Client: The target is a Bro-N domain-containing protein from Bacteroidales: MENRGYITITGLENKDEQPIVSVKIENGNVWMTKHELARLFGVFVQTIDANVRSIFKSRLLYDGDVTTTEKQDKSIVTYYNLEAIIFLSFRINTYCTKLFREWVLNSLCEHKRLQEKKPEVLVVFNPGSNRTTISYN

The starting nanobody is: EVQLVESGGGLVQPGGSLRLSCAASGFNIEYSFMSWVRQAPGKGLEWVATIAMGPNDTDYVDSVKGRFTISRDNAKKSLYLQMNSLRAEDTAVYYCAKLSNGPDEIEYRGQGTLVTVSS

Backbone model:
Amino acid sequence: MENRGYITITGLENKDEQPIVSVKIENGNVWMTKHELARLFGVFVQTIDANVRSIFKSRLLYDGDVTTTEKQDKSIVTYYNLEAIIFLSFRINTYCTKLFREWVLNSLCEHKRLQEKKPEVLVVFNPGSNRTTISYN
Amino acid sequence: EVQLVESGGGLVQPGGSLRLSCAASGFNIEYSFMSWVRQAPGKGLEWVATIAMGPNDTDYVDSVKGRFTISRDNAKKSLYLQMNSLRAEDTAVYYCAKLSNGPDEIEYRGQGTLVTVSS
Repeated sequence: MENRGYITITGLENKDEQPIVSVKIENGNVWMTKHELARLFGVFVQTIDANVRSIFKSRLLYDGDVTTTEKQDKSIVTYYNLEAIIFLSFRINTYCTKLFREWVLNSLCEHKRLQEKKPEVLVVFNPGSNRTTISYN
Repeated sequence: EVQLVESGGGLVQPGGSLRLSCAASGFNIEYSFMSWVRQAPGKGLEWVATIAMGPNDTDYVDSVKGRFTISRDNAKKSLYLQMNSLRAEDTAVYYCAKLSNGPDEIEYRGQGTLVTVSS
């Protein structure tokens, strides 16, 4: 699957550096596999599996709304969209999910500030604790 | 620098218990995948258990499931392996390991602590 965006967290291994959450949104979304989400959130894949199953069983999200599949060789690969990823980040409690949730909240607040001011300039936050970089066309 | 120091090994009879400890320094143990691996006499390195970042997010080799428990104390910067119902085949040098960005690659390993299970 091409042009599916990404979410990464860097700087975790060096206690002298602040972690950086980097998000690239493509076509209004991000699509990630269970294995990618396990690496992102610092958990085993079975933890992602269990939480996804719980979310769909409770009908908080519907499989058809937040997933897509792709056939690769003899297997089917499932991708989870940004809404599912955000949902998972609130159900799983790790340092990495906390960092991502903070990015979500900061991005919402910064988006509203930009709409109220209607800037035509790229907004870049300087490095610091839990800072987020936002880019416009 | 990263340092890992294992302790708690010794001689124990079959059916007995031991608790291994690993003191970690030079990195944040809370944000790392941590493992115990072992090397039996004349054999290669065998994975035993891994703990991820999440609470109770653990995995074990089948031969030790239900007998061994991996745990972490982030305040004391320590990793533990509680070994119960020990068997002769558990005899090995046990190593504490810090994994690189995920569950599969050992980045650093300690000096090891010997566990001998014998009548």

Consultant: All the structures and outcomes here come from computer predictions, not laboratory measurements.

Client: Numbering each chain sequentially, the first step is F33I+E107L. What happens?

Consultant: In the binder's CDR1, Phe33 rests against target Gly42 and Val43, while Glu107 in CDR3 lies near the like-charged target Glu13. The pair is predicted to be very harmful, leaving no reliable binding arrangement. Losing the aromatic ring may outweigh any relief from charge repulsion, but the substitutions aren't separated.

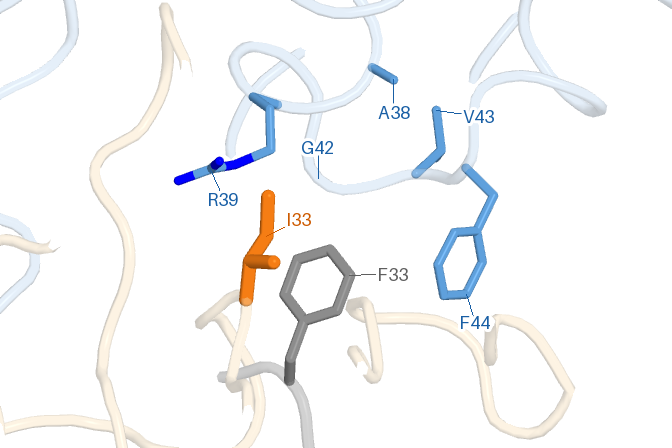
F33I is shown near target Gly42, Val43 and Phe44, with the old side chain gray, the new one orange and target residues blue. Throughout, dashed lines are the polar contacts of just the one model drawn; the text counts only contacts that most of the models share.

Client: Back on the starting design, what about A52Q+D57V?

Consultant: Both are in CDR2. Binder Ala52 touches target Phe44; binder Asp57 touches target Val43 and Phe44, hydrogen bonding to the Phe44 backbone and to Thr47. This step is predicted to be severely harmful. No convincing complex emerges, perhaps because valine's side chain cannot make those bonds and glutamine crowds a tight space.

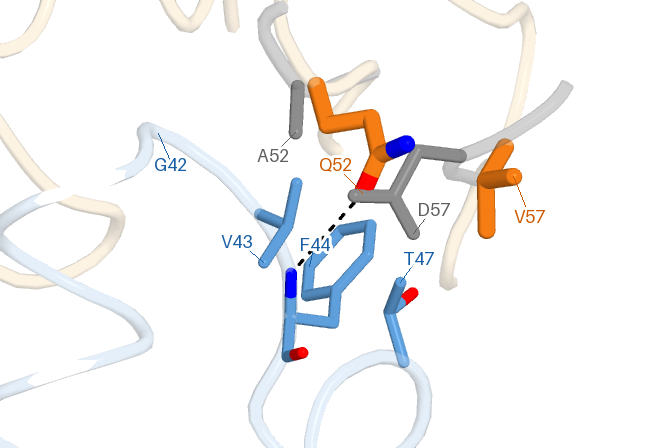
A52Q+D57V is shown beside target Val43, Phe44 and Thr47.

Client: And F33T+D57Y?

Consultant: This replaces the binder's ring against target Gly42 and Val43, and its aspartate bonded to target Phe44 and Thr47. It is predicted to be very harmful, so the starting design stays. The nanobody's placement becomes uncertain. Threonine probably covers too little surface, and tyrosine poorly mimics a compact carboxylate; either could be responsible.

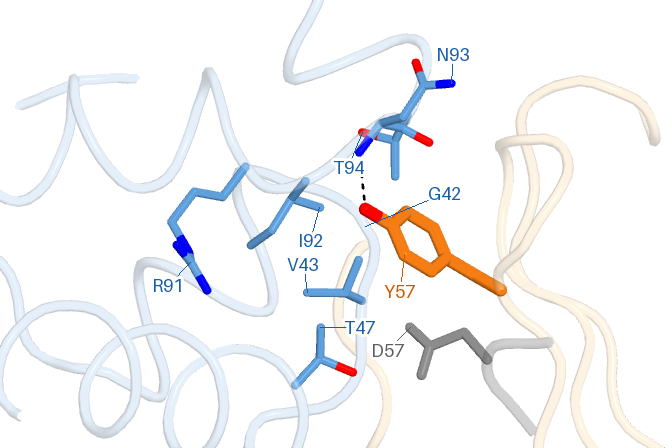
D57Y is shown among target Val43, Thr47, Asn93 and Thr94.

Client: What does S32Y+S100K do?

Consultant: Neither binder serine, Ser32 in CDR1 or Ser100 in CDR3, holds a lasting contact with the target. Replacing them is predicted to be helpful, and both substitutions enter the best design so far. Binder Tyr32 now leans against target Glu13, as does the binder's neighboring Tyr31, while Lys100 finds no consistent partner. The ring's longer reach is the likelier explanation, though this step alone cannot assign credit.

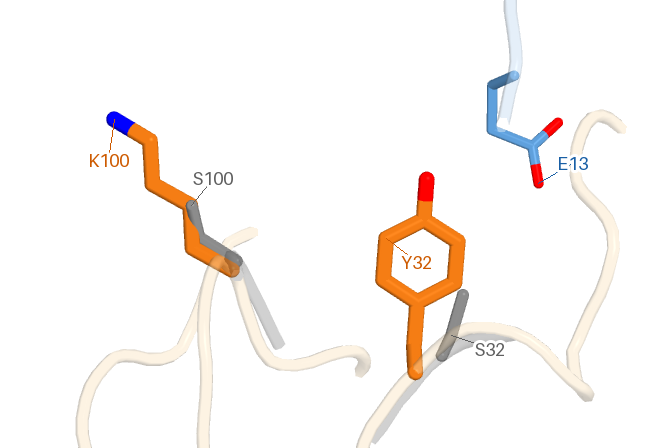
S32Y+S100K is shown with target Glu13.

Client: Building on that, how does E30V+T58F fare?

Consultant: Binder Glu30 in CDR1 only grazes target Tyr95, and binder Thr58 in CDR2 grazes target Phe44. The pair is predicted to be harmless but brings no gain, so it isn't kept. Binder Val30 settles against target Tyr95, while Phe58 stays peripheral. Binder Tyr31 picks up target Pro19 and Leu99, and binder Tyr32 picks up target Leu12, but both let go of Glu13. The gains and losses may cancel.

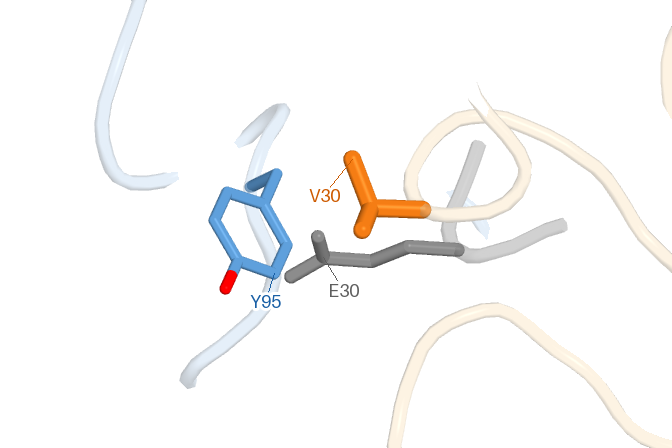
E30V is shown beside target Tyr95.

Client: What about G54L+E107D?

Consultant: Binder Gly54 in CDR2 skims target Gly42 and Thr94, and binder Glu107 has no persistent contact at this stage. Predicted to be helpful, the pair joins the best design so far. Binder Leu54 nestles against target Val43 and Thr94, while Asp107 remains unengaged. Binder Tyr31 loses target Glu13, and binder Asp57 loses target Val43. Leucine plausibly compensates by burying nonpolar surface that glycine cannot cover, although its effect isn't isolated.

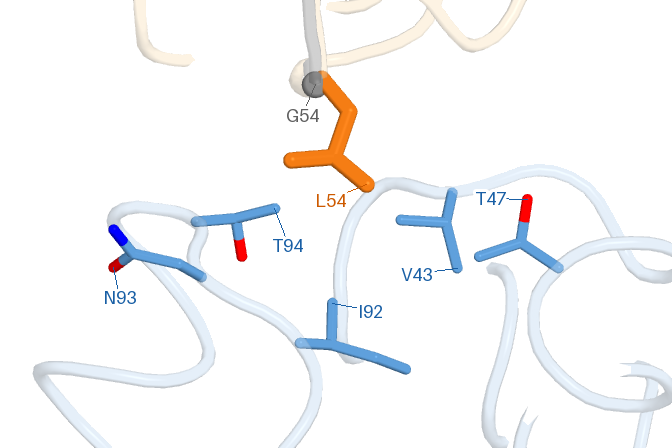
G54L is shown near target Val43, Asn93 and Thr94.

Client: From there, what does A52G+L54A do?

Consultant: Binder Ala52 lies against target Val43 and Phe44, and binder Leu54 against target Val43 and Thr94. Trimming both is predicted to be harmful, so neither substitution stays. The smaller residues make only glancing contacts, although binder Asp57 regains target Val43. The likely cost is a looser fit between CDR2 and the target.

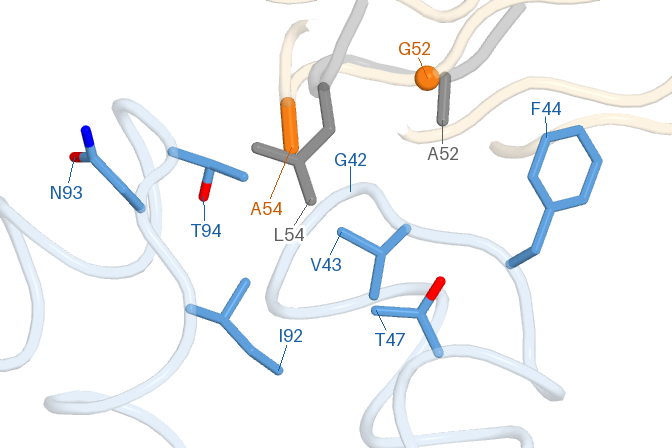
A52G+L54A is shown with target Val43, Phe44 and Thr94.

Client: How about Y31W+M53Y?

Consultant: Binder Tyr31 contacts target Tyr95. Binder Met53, in CDR2, fits against target Gly42, Thr94, Tyr95 and Cys96, and its backbone hydrogen bonds to that of Gly42. The step is predicted to be strongly harmful and is dropped. With no trustworthy complex to inspect, I can only suggest that a rigid ring fits badly where flexible methionine sits, or that tryptophan is too bulky.

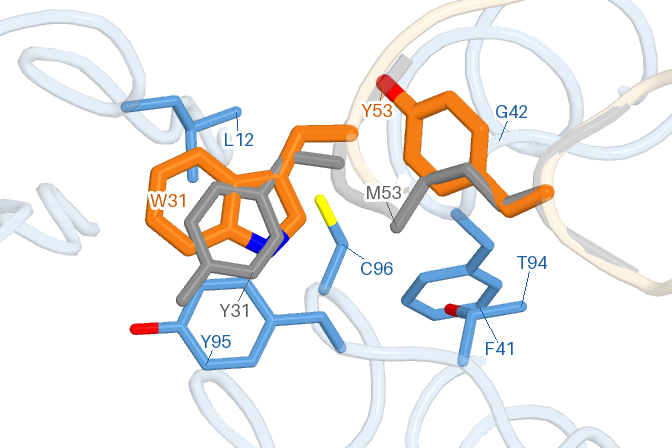
Y31W+M53Y is shown near target Gly42, Thr94, Tyr95 and Cys96.

Client: And Y31R alone?

Consultant: Binder Tyr31 has target Tyr95 as its partner. Arginine here is predicted to be helpful and becomes part of the best design so far. On the target, it hydrogen bonds to the backbones of Leu12 and Asn14 and to Tyr95, while lying along Leu12, Pro19 and Tyr95. Binder Met53 gives up its contact with target Tyr95. Arginine's long stem and hydrogen-donating tip apparently bridge two parts of the target, and as the sole substitution it earns the credit.

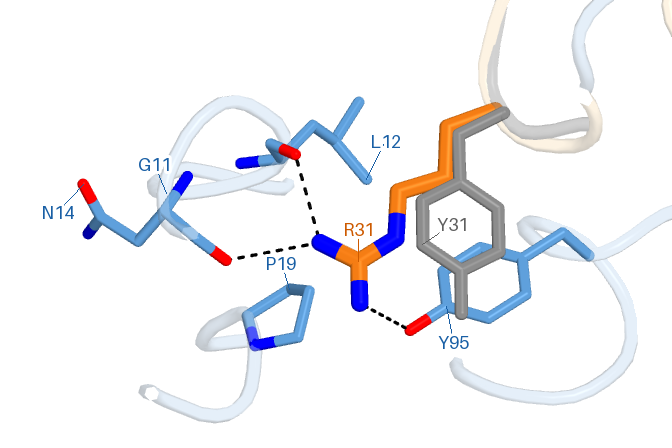
Y31R is shown among target Leu12, Asn14, Pro19 and Tyr95.

Client: What happens with Y32R next door?

Consultant: Binder Tyr32 now hydrogen bonds to the target backbone at Leu12 and Glu13. This substitution is predicted to be harmful, so tyrosine stays. Arginine touches target Glu13 but makes neither those bonds nor a salt bridge. A nearby opposite charge seems a poor exchange for well-placed backbone bonds.

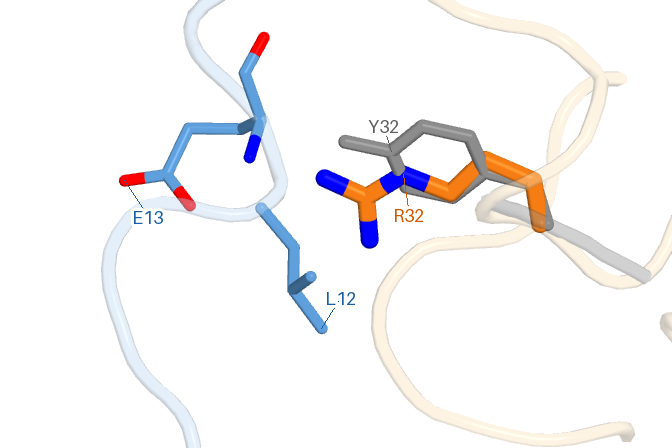
Y32R is shown beside target Leu12 and Glu13.

Client: And Y32H?

Consultant: It replaces the same tyrosine, bonded to the backbones of target Leu12 and Glu13. Histidine is predicted to be harmless, with no advantage, and isn't adopted. It keeps the Leu12 backbone bond and touches both target residues. Binder Lys98 gains a salt bridge to target Glu13, but binder Asp107 now lies near that same negative charge, and binder Arg31 loses its bond to target Leu12. Another polar ring seems able to serve here, with the surrounding changes roughly balancing.

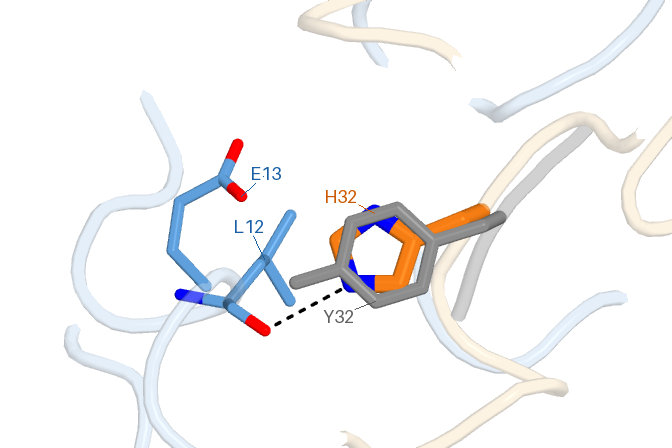
Y32H is shown beside target Leu12 and Glu13.

Client: What does R31Y+A52G give?

Consultant: Binder Arg31 bonds to target Leu12, Asn14 and Tyr95, while binder Ala52 meets target Val43 and Phe44. The combination is predicted to be very harmful and is set aside. Tyrosine touches target Leu12 and Tyr95 without hydrogen bonds, and glycine makes only faint contact. Binder Glu30 loses target Tyr95, though binder Asp57 regains target Val43. Undoing Y31R probably explains part of the loss, and removing alanine's methyl group may add to it.

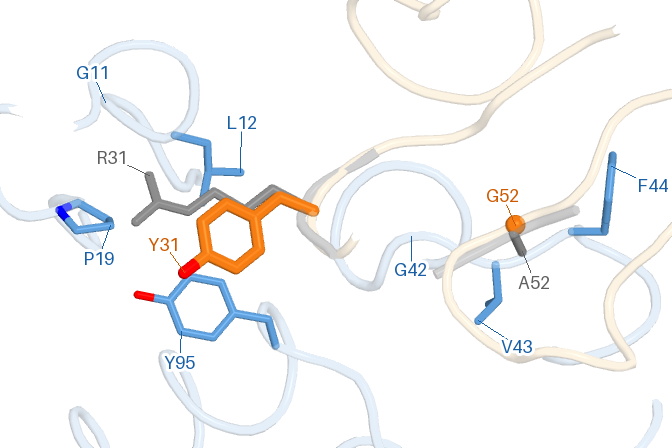
R31Y+A52G is shown with target Leu12, Val43, Phe44 and Tyr95.

Client: And R31Y+D104Y?

Consultant: Besides binder Arg31, with its bonds to target Leu12, Asn14 and Tyr95, this replaces Asp104 in CDR3, which forms a salt bridge with target Arg39. It is predicted to be highly harmful and isn't kept. Binder Tyr31 retains only contact with target Tyr95, and binder Tyr104 has no stable partner. The drop exceeds the earlier gain from Y31R, suggesting that the salt bridge matters too.

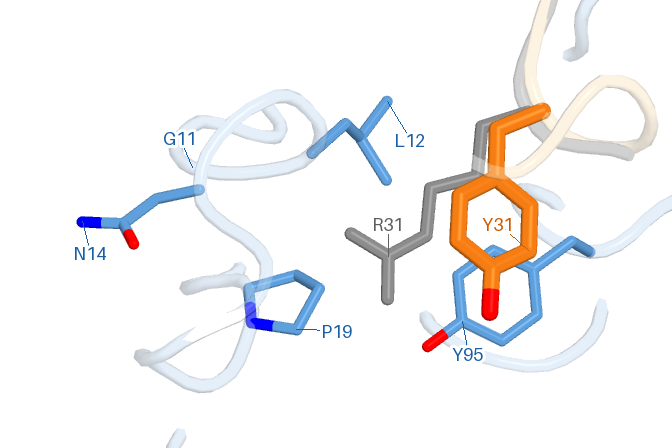
R31Y is shown among target Leu12, Asn14, Pro19 and Tyr95.

Client: How does N101D turn out?

Consultant: Binder Asn101, in CDR3, just brushes target Arg39. The substitution is predicted to be harmless, changing little, and asparagine stays. Aspartate makes the same marginal contact, so its charge is presumably not positioned for a salt bridge.

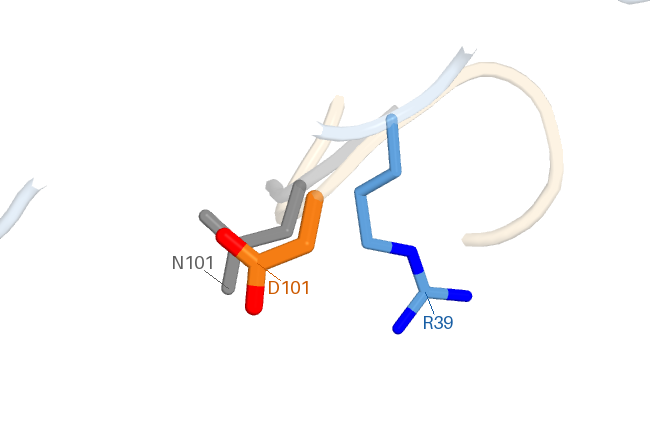
N101D is shown near target Arg39.

Client: What about E30W+A52W?

Consultant: Binder Glu30 rests on target Tyr95, and binder Ala52 on target Val43 and Phe44. The tryptophans are predicted to be severely harmful and are discarded. No dependable binding arrangement remains. Crowding at binder position 52 is plausible, since even alanine reaches the target, but position 30 could contribute.

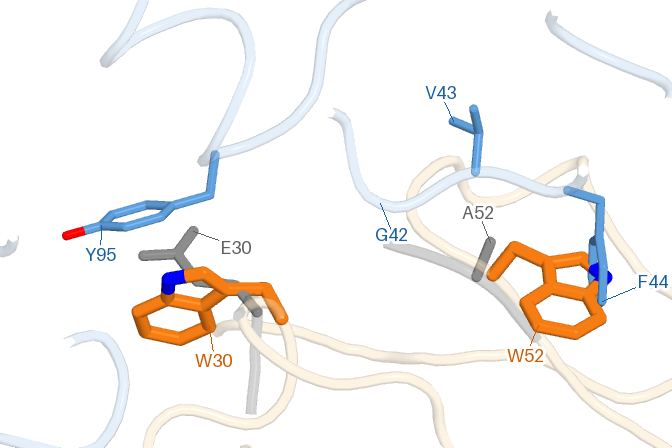
E30W+A52W is laid onto the earlier design's pose, beside target Val43, Phe44 and Tyr95.

Client: What does Y32S do?

Consultant: It removes the binder tyrosine that bonds to the backbones of target Leu12 and Glu13. This reversal is predicted to be harmful, so tyrosine remains. Serine makes no lasting contact; it also has a hydroxyl, but is probably too short to deliver it. Since binder Lys100 is still present, this supports a contribution from Tyr32 itself.

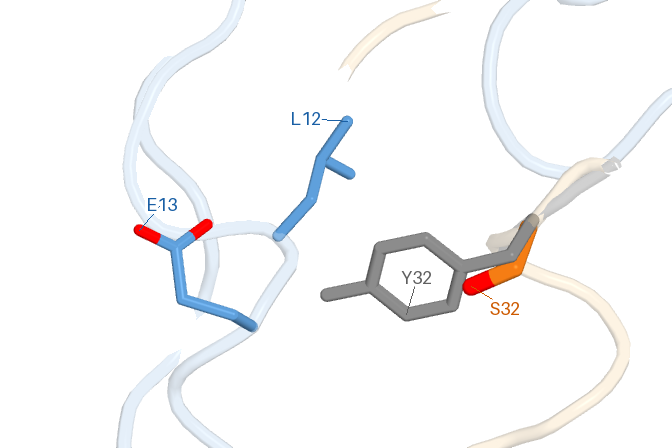
Y32S is shown beside target Leu12 and Glu13.

Client: And D57K?

Consultant: Binder Asp57 touches target Phe44 and hydrogen bonds to its backbone and to target Thr47. Lysine is predicted to be very harmful and is rejected. The nanobody can no longer be placed reliably. This site likely needs a short hydrogen bond acceptor, which also fits the paired steps that put valine or tyrosine here.

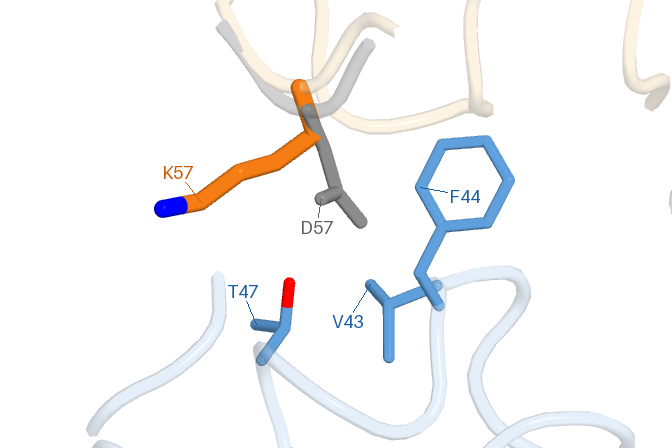
D57K is shown with target Val43, Phe44 and Thr47.

Client: How about D59T?

Consultant: Binder Asp59, in CDR2, sits against target Phe44. Threonine is predicted to be harmless but no improvement, so it isn't carried forward. It preserves that contact, suggesting that the negative charge is dispensable here.

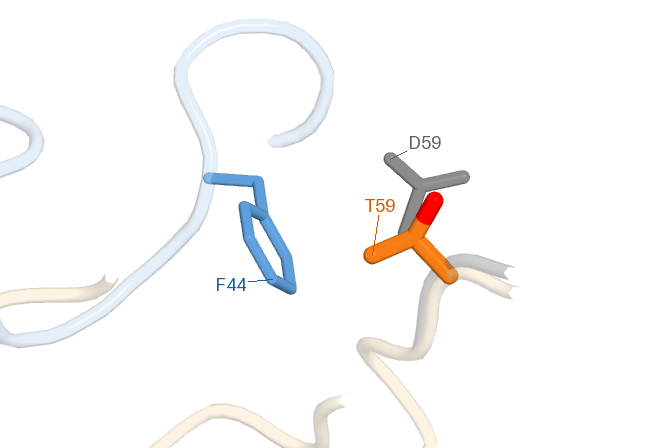
D59T is shown beside target Phe44.

Client: Which design comes out best overall?

Consultant: The one carrying Y31R+S32Y+G54L+S100K+E107D, predicted to be far better than the start, with a confidently modelled interface. Its sequence is: EVQLVESGGGLVQPGGSLRLSCAASGFNIERYFMSWVRQAPGKGLEWVATIAMLPNDTDYVDSVKGRFTISRDNAKKSLYLQMNSLRAEDTAVYYCAKLKNGPDEIDYRGQGTLVTVSS

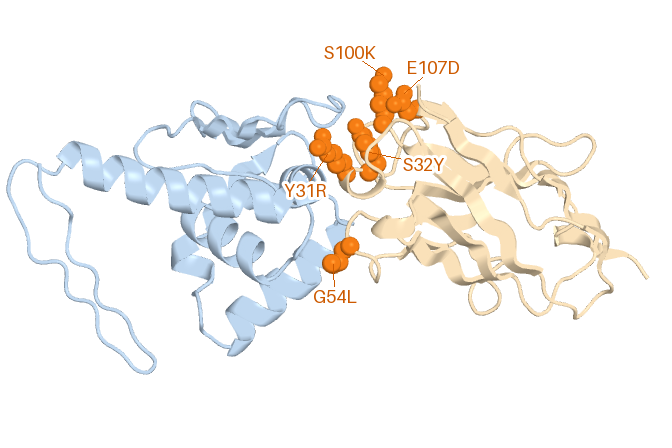
The whole final complex is shown with the target pale blue, the binder pale orange and side chains that differ from the start as orange spheres.

Client: So what does this target want from a binder?

Consultant: The predictions favor a close fit around the target loop from Gly42 to Phe44. The binder supplies aromatic Phe33, small Ala52, flexible Met53 and hydrophobic Leu54, with Thr50, Asp59 and Pro103 also surrounding target Phe44. The preferences at binder positions 33, 52, 53 and 54 rest on paired substitutions, so they are tentative. The case for binder Asp57, a short acceptor for the target's Phe44 backbone and Thr47, is more direct.

They also favor side chains that reach the target backbone from Leu12 to Asn14: arginine at binder position 31, which engages target Tyr95 as well, and tyrosine or histidine at 32. Binder Asp104 appears worth keeping opposite target Arg39. Binder Lys100 and Asp107 have no demonstrated role, and positions 30, 58, 59 and 101 tolerate some change.

On the binder, the predictions argue against replacing Asp57, giving up the CDR1 hydrogen bonds, or trading Tyr32 for a positive charge. Less certainly, they disfavor shrinking Phe33 or Leu54, putting a ring at position 53, and making Ala52 either larger or smaller.